The starting design was a 118-residue nanobody modelled against a TIGR02444 family protein from Gallaecimonas, sitting on a mostly helical surface with CDR3 making most of the contacts. Every structure and binding effect described here was computed, and none was measured.

Target sequence: MSETFWDYCLLVYPQWEKQLLAWQQSHELDLNLYLLAAWLDEEELYLEQATWLALLSESRRIQAQWLAPYRALRHSLKGEVSQERYQELKAMELRLEREAQRQYQALVGRDPSAQDYPQNKAAGPKNLPRLKALYQLP

Starting nanobody: EVQLVESGGGLVQPGRSLTLSCAASGFTFSDYPMGWYRQAPGKQRELVAAITRSGGYRADSVKGRFTISRDNAKNSIYLQMNSLRPEDTALYYCAAWQYRSDDLWTYWGQGTQVTVSS

Predicted starting complex, target first:
Amino acid sequence: MSETFWDYCLLVYPQWEKQLLAWQQSHELDLNLYLLAAWLDEEELYLEQATWLALLSESRRIQAQWLAPYRALRHSLKGEVSQERYQELKAMELRLEREAQRQYQALVGRDPSAQDYPQNKAAGPKNLPRLKALYQLP
Amino acid sequence: EVQLVESGGGLVQPGRSLTLSCAASGFTFSDYPMGWYRQAPGKQRELVAAITRSGGYRADSVKGRFTISRDNAKNSIYLQMNSLRPEDTALYYCAAWQYRSDDLWTYWGQGTQVTVSS
Repeated sequence: MSETFWDYCLLVYPQWEKQLLAWQQSHELDLNLYLLAAWLDEEELYLEQATWLALLSESRRIQAQWLAPYRALRHSLKGEVSQERYQELKAMELRLEREAQRQYQALVGRDPSAQDYPQNKAAGPKNLPRLKALYQLP
Repeated sequence: EVQLVESGGGLVQPGRSLTLSCAASGFTFSDYPMGWYRQAPGKQRELVAAITRSGGYRADSVKGRFTISRDNAKNSIYLQMNSLRPEDTALYYCAAWQYRSDDLWTYWGQGTQVTVSS
């Protein structure tokens, strides 16, 4: 185990920021799930497809119930509030992203196959290609 | 206003060492991931080394040769570059960023040139 998931996200995010935000806009990608899949592949851990479907369902709920509405509010306040206030809104959004990550990691922890690649599944696609297919990403 | 000012670049011979410095102002320094990127002519900008609250990272191409450090009292990060090679020649940028889901939010310095040539 080289890094925590959060630390992984911080380290890789600047390189991928532009592409991931574009896919968020065009395909409703949850960047946290993308980065989770990439991190699990680096850690050589495998999630069953049913677990990815549960993660997608939970992501849709979290996005609809709090992340998307909060993000819309923050964007509407850009230029309407002080720069200090706007930075506070960004900081709170970050805390909500971390809470979403915590909830996704709880779902990962329920998958018994997350310890090793099974022999038959080691011959198939890893987590990230399978998640990209679920979002219909290139 | 966030400002990142790099220094310490220059012309050096292969095998020599340099230390790059980046002084930061305009934010709470210890809370931000920070790092060094480089861009050689005709190439994409690449991450060289980063430091977070919990630890450091170094790209494979510089592992064992470069070391990143942070001094919170001076609001600065450093890149110690040992055993420099001609392929390390690039414009080196300091960066500070936050994890974001819908804005491009990375602060960049203007860069400091490192040239490794005999």

Numbering runs sequentially along each chain, with no antibody scheme applied. In CDR3, Y99 sat among target W6, C9, Y13, L35 and L94 and hydrogen-bonded to target N32. W97 lay against target P14 and bonded to the backbone of target L10. Further along, D102 formed salt bridges with target R71 and R74, and D103 also paired with the latter. From the other loops, P33, S54 and Y57 met target L10, D7 and L11, respectively. A script chose the mutations, applying each round's changes to the running best.

In round 1, the D103G variant was set against the starting design, and its predicted binding was far inferior. The aspartate had formed a salt bridge with target R74, whereas glycine has no charge and makes a loop more flexible. Either change could have mattered, but the variant could not be placed reliably enough to tell.

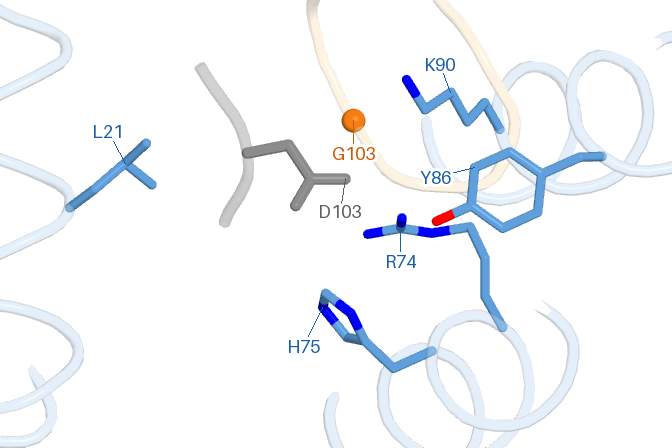
D103G laid onto the earlier pose near target R74, H75 and K90, with the old side chain gray, the new residue orange and target residues blue. Each close-up shows one of several predicted models, with close polar atoms joined by dashes; the discussion ignores those that don't recur across predictions.

In the D102Y variant of round 2, the modelled interaction was weakened. D102 had paired with target R71 and R74 and hydrogen-bonded to target H75. No dependable pose emerged for the tyrosine, so it is only an inference that a bulky ring fitted this part of the loop poorly.

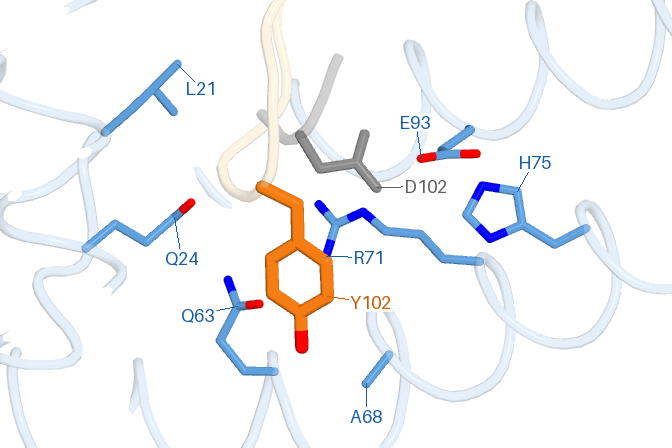
D102Y with target residues including R71, H75 and E93.

Round 3 introduced G56Q, Y57F, S101W and L104F, and what came out was a decline in predicted binding. G56 had lacked a steady partner, Y57 had rested on target L11, and L104 on target E17 and K18. S101 had hydrogen-bonded to target Q24, R71 and E97, an arrangement tryptophan might well disrupt. With the pose uncertain and four mutations combined, none could be singled out.

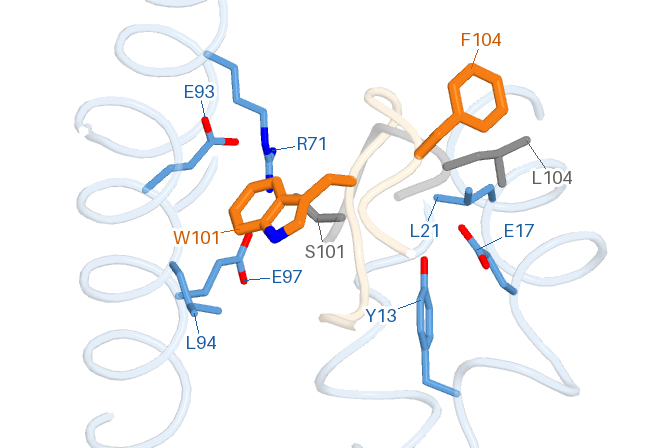
S101W and L104F with target Y13, E17, R71 and E97.

Round 4 compared Y99W with the running best, and its computed binding was inferior. Tyrosine had offered both a ring for the largely hydrophobic pocket around target W6, Y13 and L35 and a hydrogen bond to target N32. Tryptophan is larger and lacks the hydroxyl, a plausible mismatch, although the variant's placement was too doubtful to confirm it.

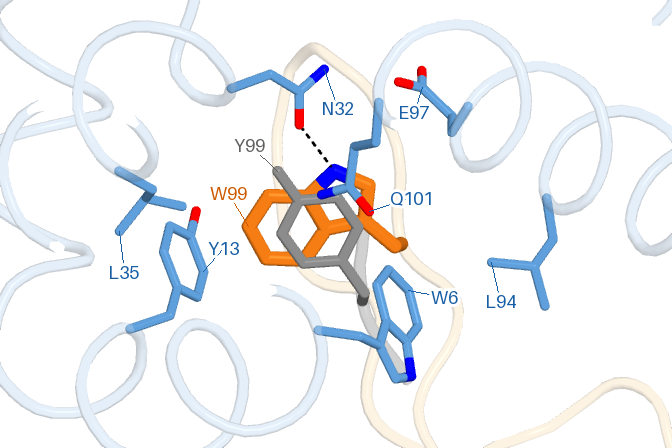
Y99W among target W6, Y13, N32 and L35.

With P33G in round 5, the predicted interaction was greatly strengthened. Proline had pressed against target L10, which glycine only grazed, and the nanobody shifted. T52 gained contact with target D7, Y57 with target Q15 and Y99 with target L10, while S101 lost its hydrogen bonds. Removing the proline's bulk or rigidity probably let the loops settle differently against this helix. P33G was carried forward.

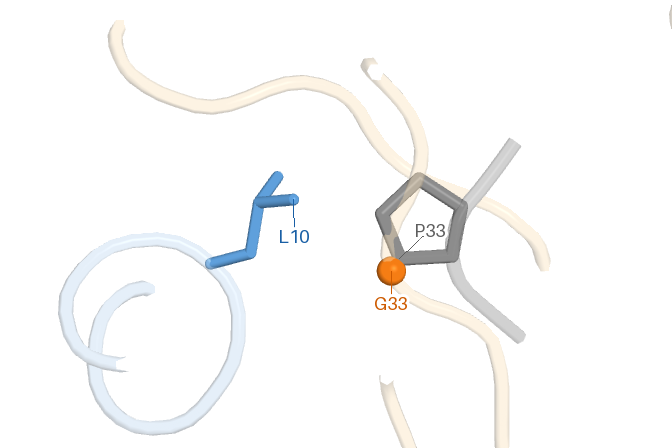
P33G beside target L10.

Introducing R53G, G56I, Y99W and S101E in round 6 brought a decline in computed binding. Position 53 lost its salt bridge to target D7, and I56 remained at the fringe of target L11. W99 occupied the pocket without the hydrogen bond to target N32, while E101 gained a salt bridge to target R71 and a hydrogen bond to target Q24. T52 and S54 also let go of target D7. Y99W had already fared badly alone, but the blame here could have been shared.

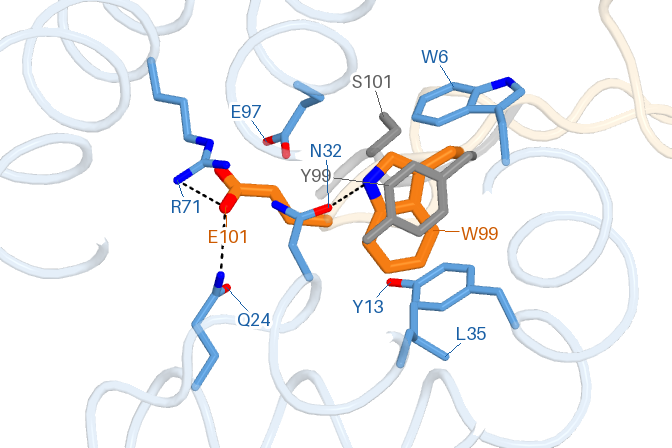
Y99W and S101E with target W6, Y13, Q24, N32 and R71.

When T52M was set against the running best in round 7, its predicted binding was far inferior. Both side chains lay against target D7, L10 and L11. With methionine, S54 gained a backbone bond to target D7, but Y57 lost target Q15 and Y99 lost target L10, both contacts that had arrived with P33G. The longer side chain may have propped the binder away from the helix.

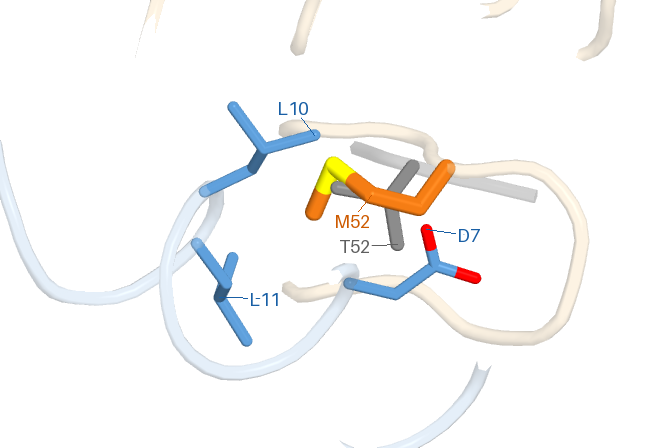
T52M against target D7, L10 and L11.

In round 8's variant, carrying S54K, W97L, R100M and D102W, the modelled interaction was severely weakened. All four original residues had made polar contacts: S54 with target D7, W97 with the backbone of target L10, R100 with target Q24 and E97, and D102 with target R74 and H75. Replacing them together probably removed too much support, but there was no trustworthy pose from which to apportion the loss.

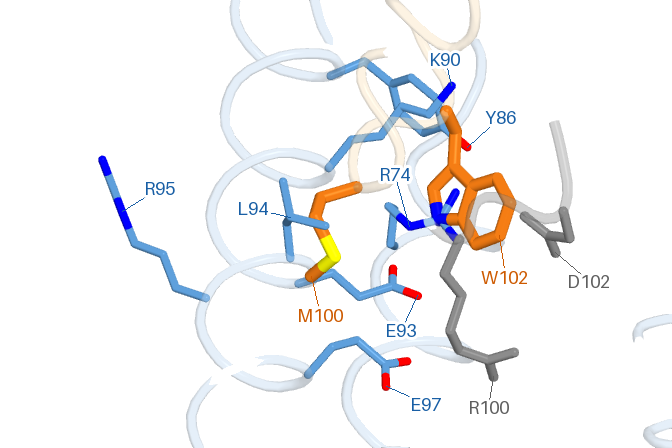
R100M and D102W laid onto the earlier pose, near target R74, E93 and E97.

Round 9 introduced D31E and produced no real shift in predicted binding. The aspartate's salt bridge with target R98 disappeared, and glutamate only brushed target L10 and R98. That bridge apparently contributed little, as is common for charge pairs that compete with water. D31 stayed.

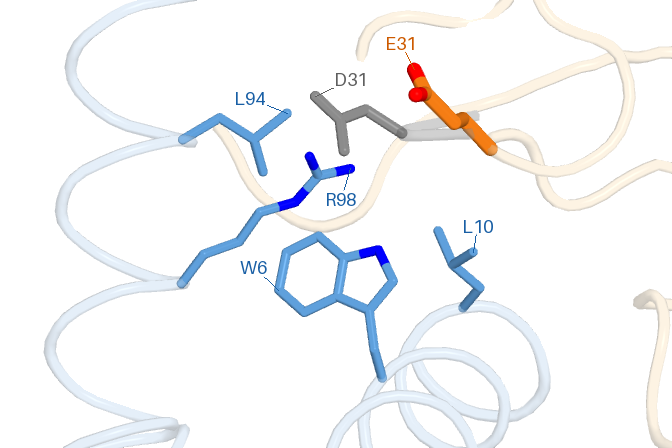
D31E with target W6, L10, L94 and R98.

Set against the running best in round 10, R53A showed superior computed binding. Arginine had paired with target D7 but also sat near the like charge of target R98. Alanine made no steady contact, yet T52 gained a hydrogen bond to target D7 and R58 settled onto target Y8 and L11, while Y57 and Y99 gave up some packing. Relief of repulsion or crowding may have outweighed the lost bridge. R53A was kept.

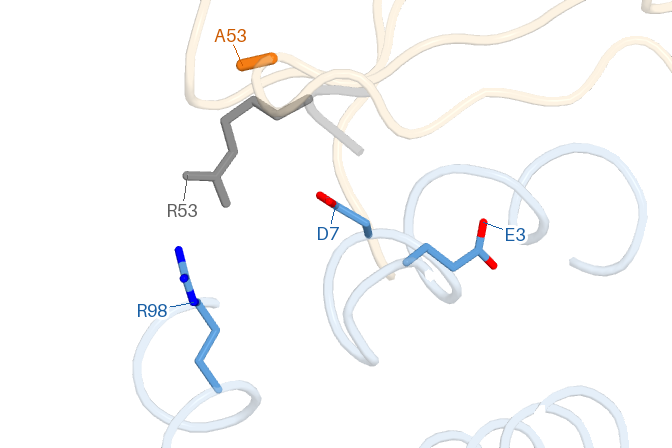
R53A near target E3, D7 and R98.

In the R58Y variant of round 11, the predicted interaction was weakened. R58 had formed salt bridges with target E3 and E42 while lying along target Y8, L11 and V12. Tyrosine held none of these contacts. Arginine seems suited to this spot because its long stem can cover nonpolar surface while its charged tip reaches the acids.

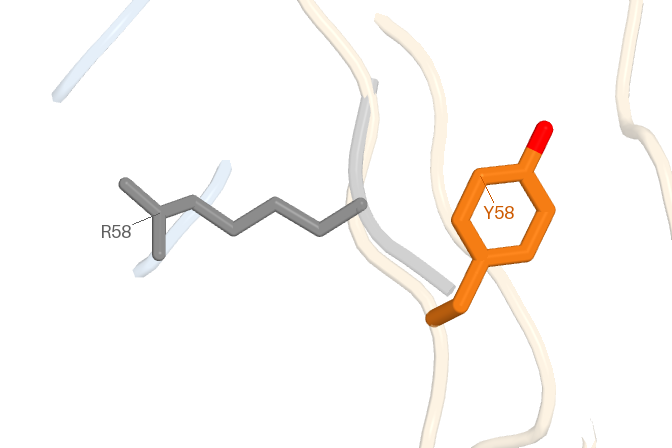
R58Y with the old binder laid onto the new pose and no target residue close enough to draw.

Introducing I51V in round 12 left modelled binding about where it was. Both residues only skimmed target L11, so trimming one carbon changed little at the interface. The running best retained I51.

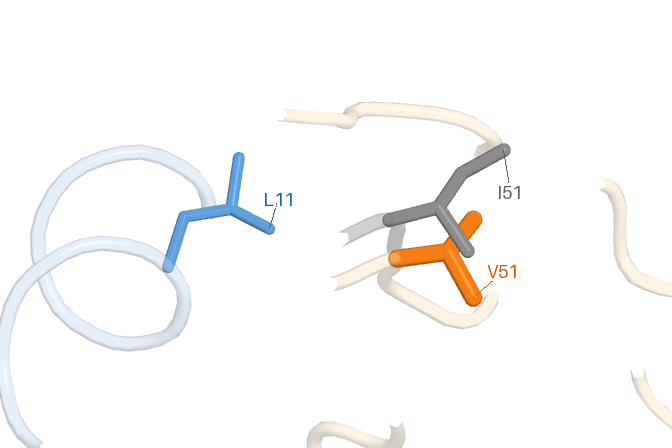
I51V near target L11.

Round 13 put G33H up against the running best, and its predicted binding was far inferior. Histidine restored packing on target L10, but T52 and S54 both lost their hydrogen bonds to target D7. Proline and histidine each touched that leucine more than glycine did, and each fared much worse, which suggests that leaving room here mattered more than making a contact.

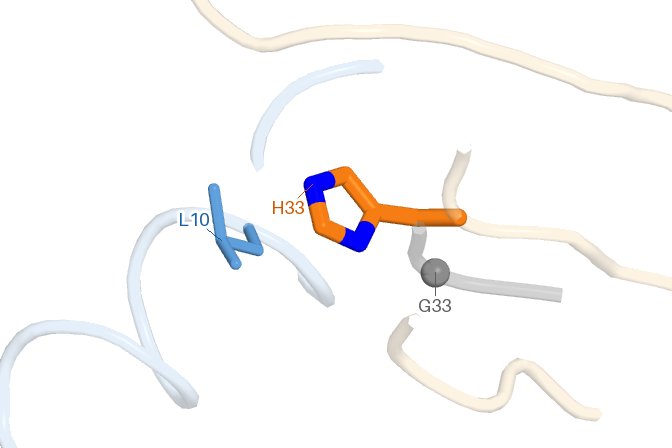
G33H beside target L10.

With Y32A, G56T, D102S and T106R together in round 14, the computed interaction was strengthened. Positions 32 and 56 stayed marginal to the interface. Position 102 traded its salt bridge with target R74 for a backbone hydrogen bond to target Y13, and R106 formed a salt bridge with target E17 where threonine had had no steady partner. The pose shifted too, bringing Y57 onto target L11 and Q15 and taking R58 off target Y8, L11 and E42. The new charge pair is a tempting explanation, but this round did not isolate it. All four mutations went forward.

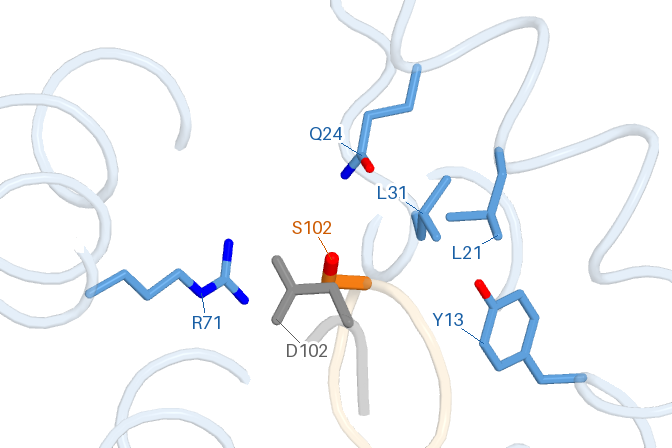
D102S with target Y13, Q24 and R71, the old binder laid onto the new pose.

Round 15 introduced R100L, and the result was a decline in predicted binding. Arginine had formed a salt bridge with target E93 despite the nearby positive charges of target R71 and R74. Leucine lay against target E93, L94 and E97 but could not pair with an acid, and the backbone bonds from S102 to target Y13 and L104 to target E17 vanished. Here the arginine was apparently worth its repulsion.

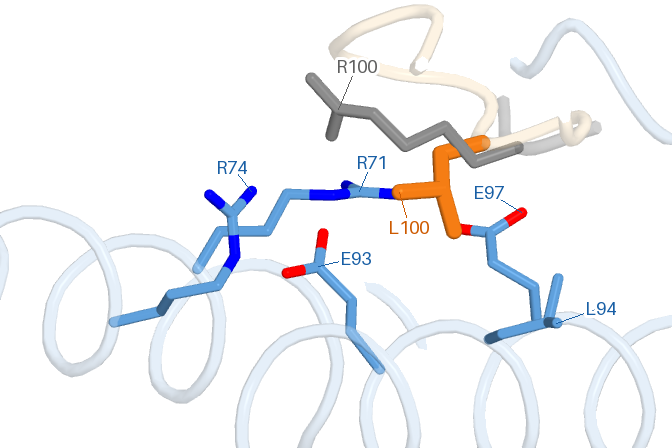
R100L among target R71, R74, E93, L94 and E97.

Compared with the running best in round 16, D103Y was essentially indistinguishable in modelled binding and was not kept. By then D103 only grazed target Y13, E17 and L21, and tyrosine's packing on that leucine brought no clear benefit. The contrast with round 1 may reflect the aspartate no longer holding a salt bridge, or a cost peculiar to glycine.

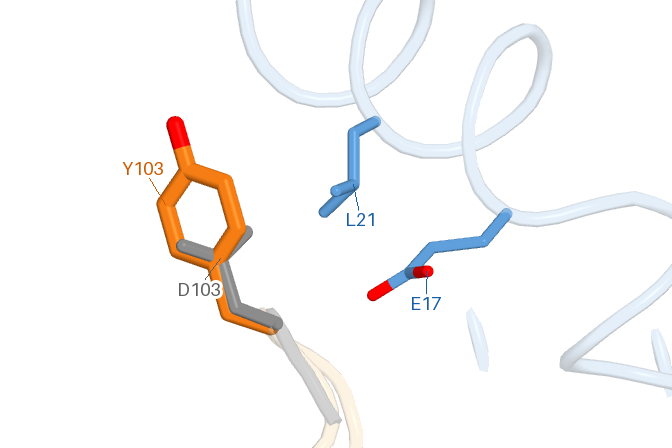
D103Y near target E17 and L21.

In the T56G variant of round 17, the predicted interaction was strengthened. Neither residue did more than brush target L11, but with glycine restored, R58 regained target L11 and its salt bridges to target E3 and E42. In exchange, T52 and A53 lost hydrogen bonds to target D7, and Y57 left target L11. Glycine may allow a backbone turn that positions R58 well. The reversion was kept, and it suggests that round 14 had improved despite G56T.

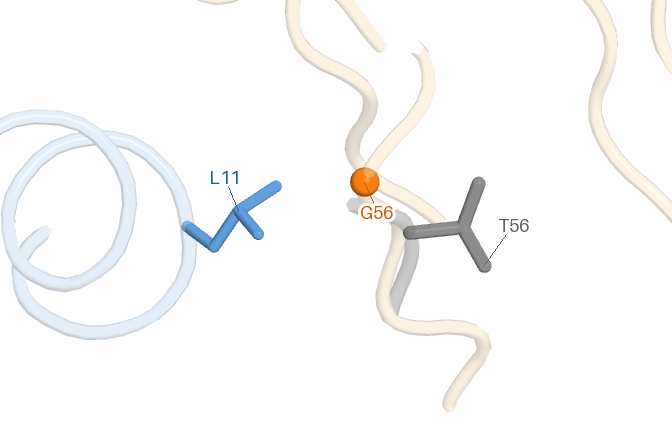
T56G near target L11, the old binder laid onto the new pose.

Introducing S102W in round 18 gave a steep decline in computed binding. The backbone bond to target Y13 was replaced by packing and a backbone bond with target R71. Meanwhile, S101 lost its hydrogen bond to that arginine and its backbone bond to target E97, and L104 came off target P14. As with tyrosine earlier, a large ring at 102 seemed to cost the loop more than it offered.

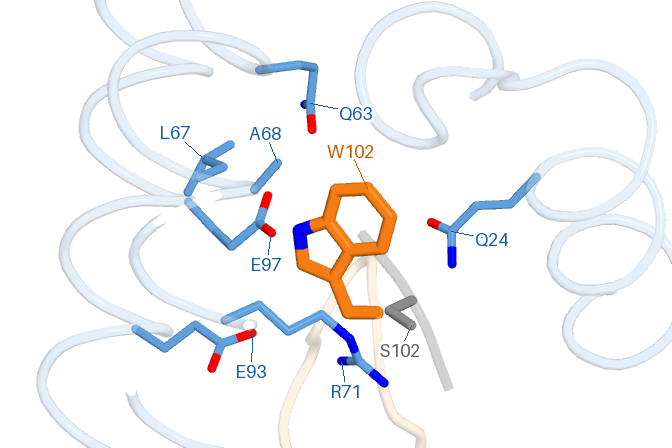
S102W with target residues including Q24, L67, R71 and E97.

The best design overall was the one from round 17. It carried Y32A, P33G, R53A, D102S and T106R, had a confidently modelled interface, and was predicted to bind far better than the start.

Final nanobody: EVQLVESGGGLVQPGRSLTLSCAASGFTFSDAGMGWYRQAPGKQRELVAAITASGGYRADSVKGRFTISRDNAKNSIYLQMNSLRPEDTALYYCAAWQYRSSDLWRYWGQGTQVTVSS

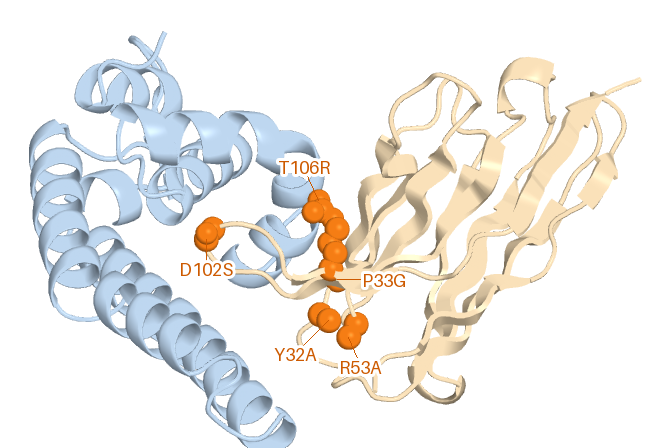
The whole final complex, with the target pale blue, the binder pale orange and side chains that differ from the start as orange spheres.

For this target, the predictions favored an aromatic core in CDR3: tyrosine at 99, filling the pocket of target W6, C9, L10, Y13 and L35 and bonding to target N32, with W97 over target P14. L104 added packing around target Y13 and P14, and W105 around target K90 and L94, though of these four only Y99 was tested alone. Around that core they favored arginines that reached acids, with R58 at target E3 and E42, R100 at target E93 and, less certainly, R106 at target E17. Small polar residues supplied the close fit, with T52 and S54 by target D7, and S101 and S102 bonding around target Y13, Q24, R71 and E97.

The predictions also favored leaving room, with glycine at binder positions 33 and 56 and alanine over arginine at 53. The changes to avoid were extra bulk at 33 or 52, large aromatics at 102, tryptophan at 99, and swapping R58 or R100 for an uncharged, more hydrophobic residue. Several of those made contacts of their own while costing their neighbors others, so a substitution here is best judged across the whole interface.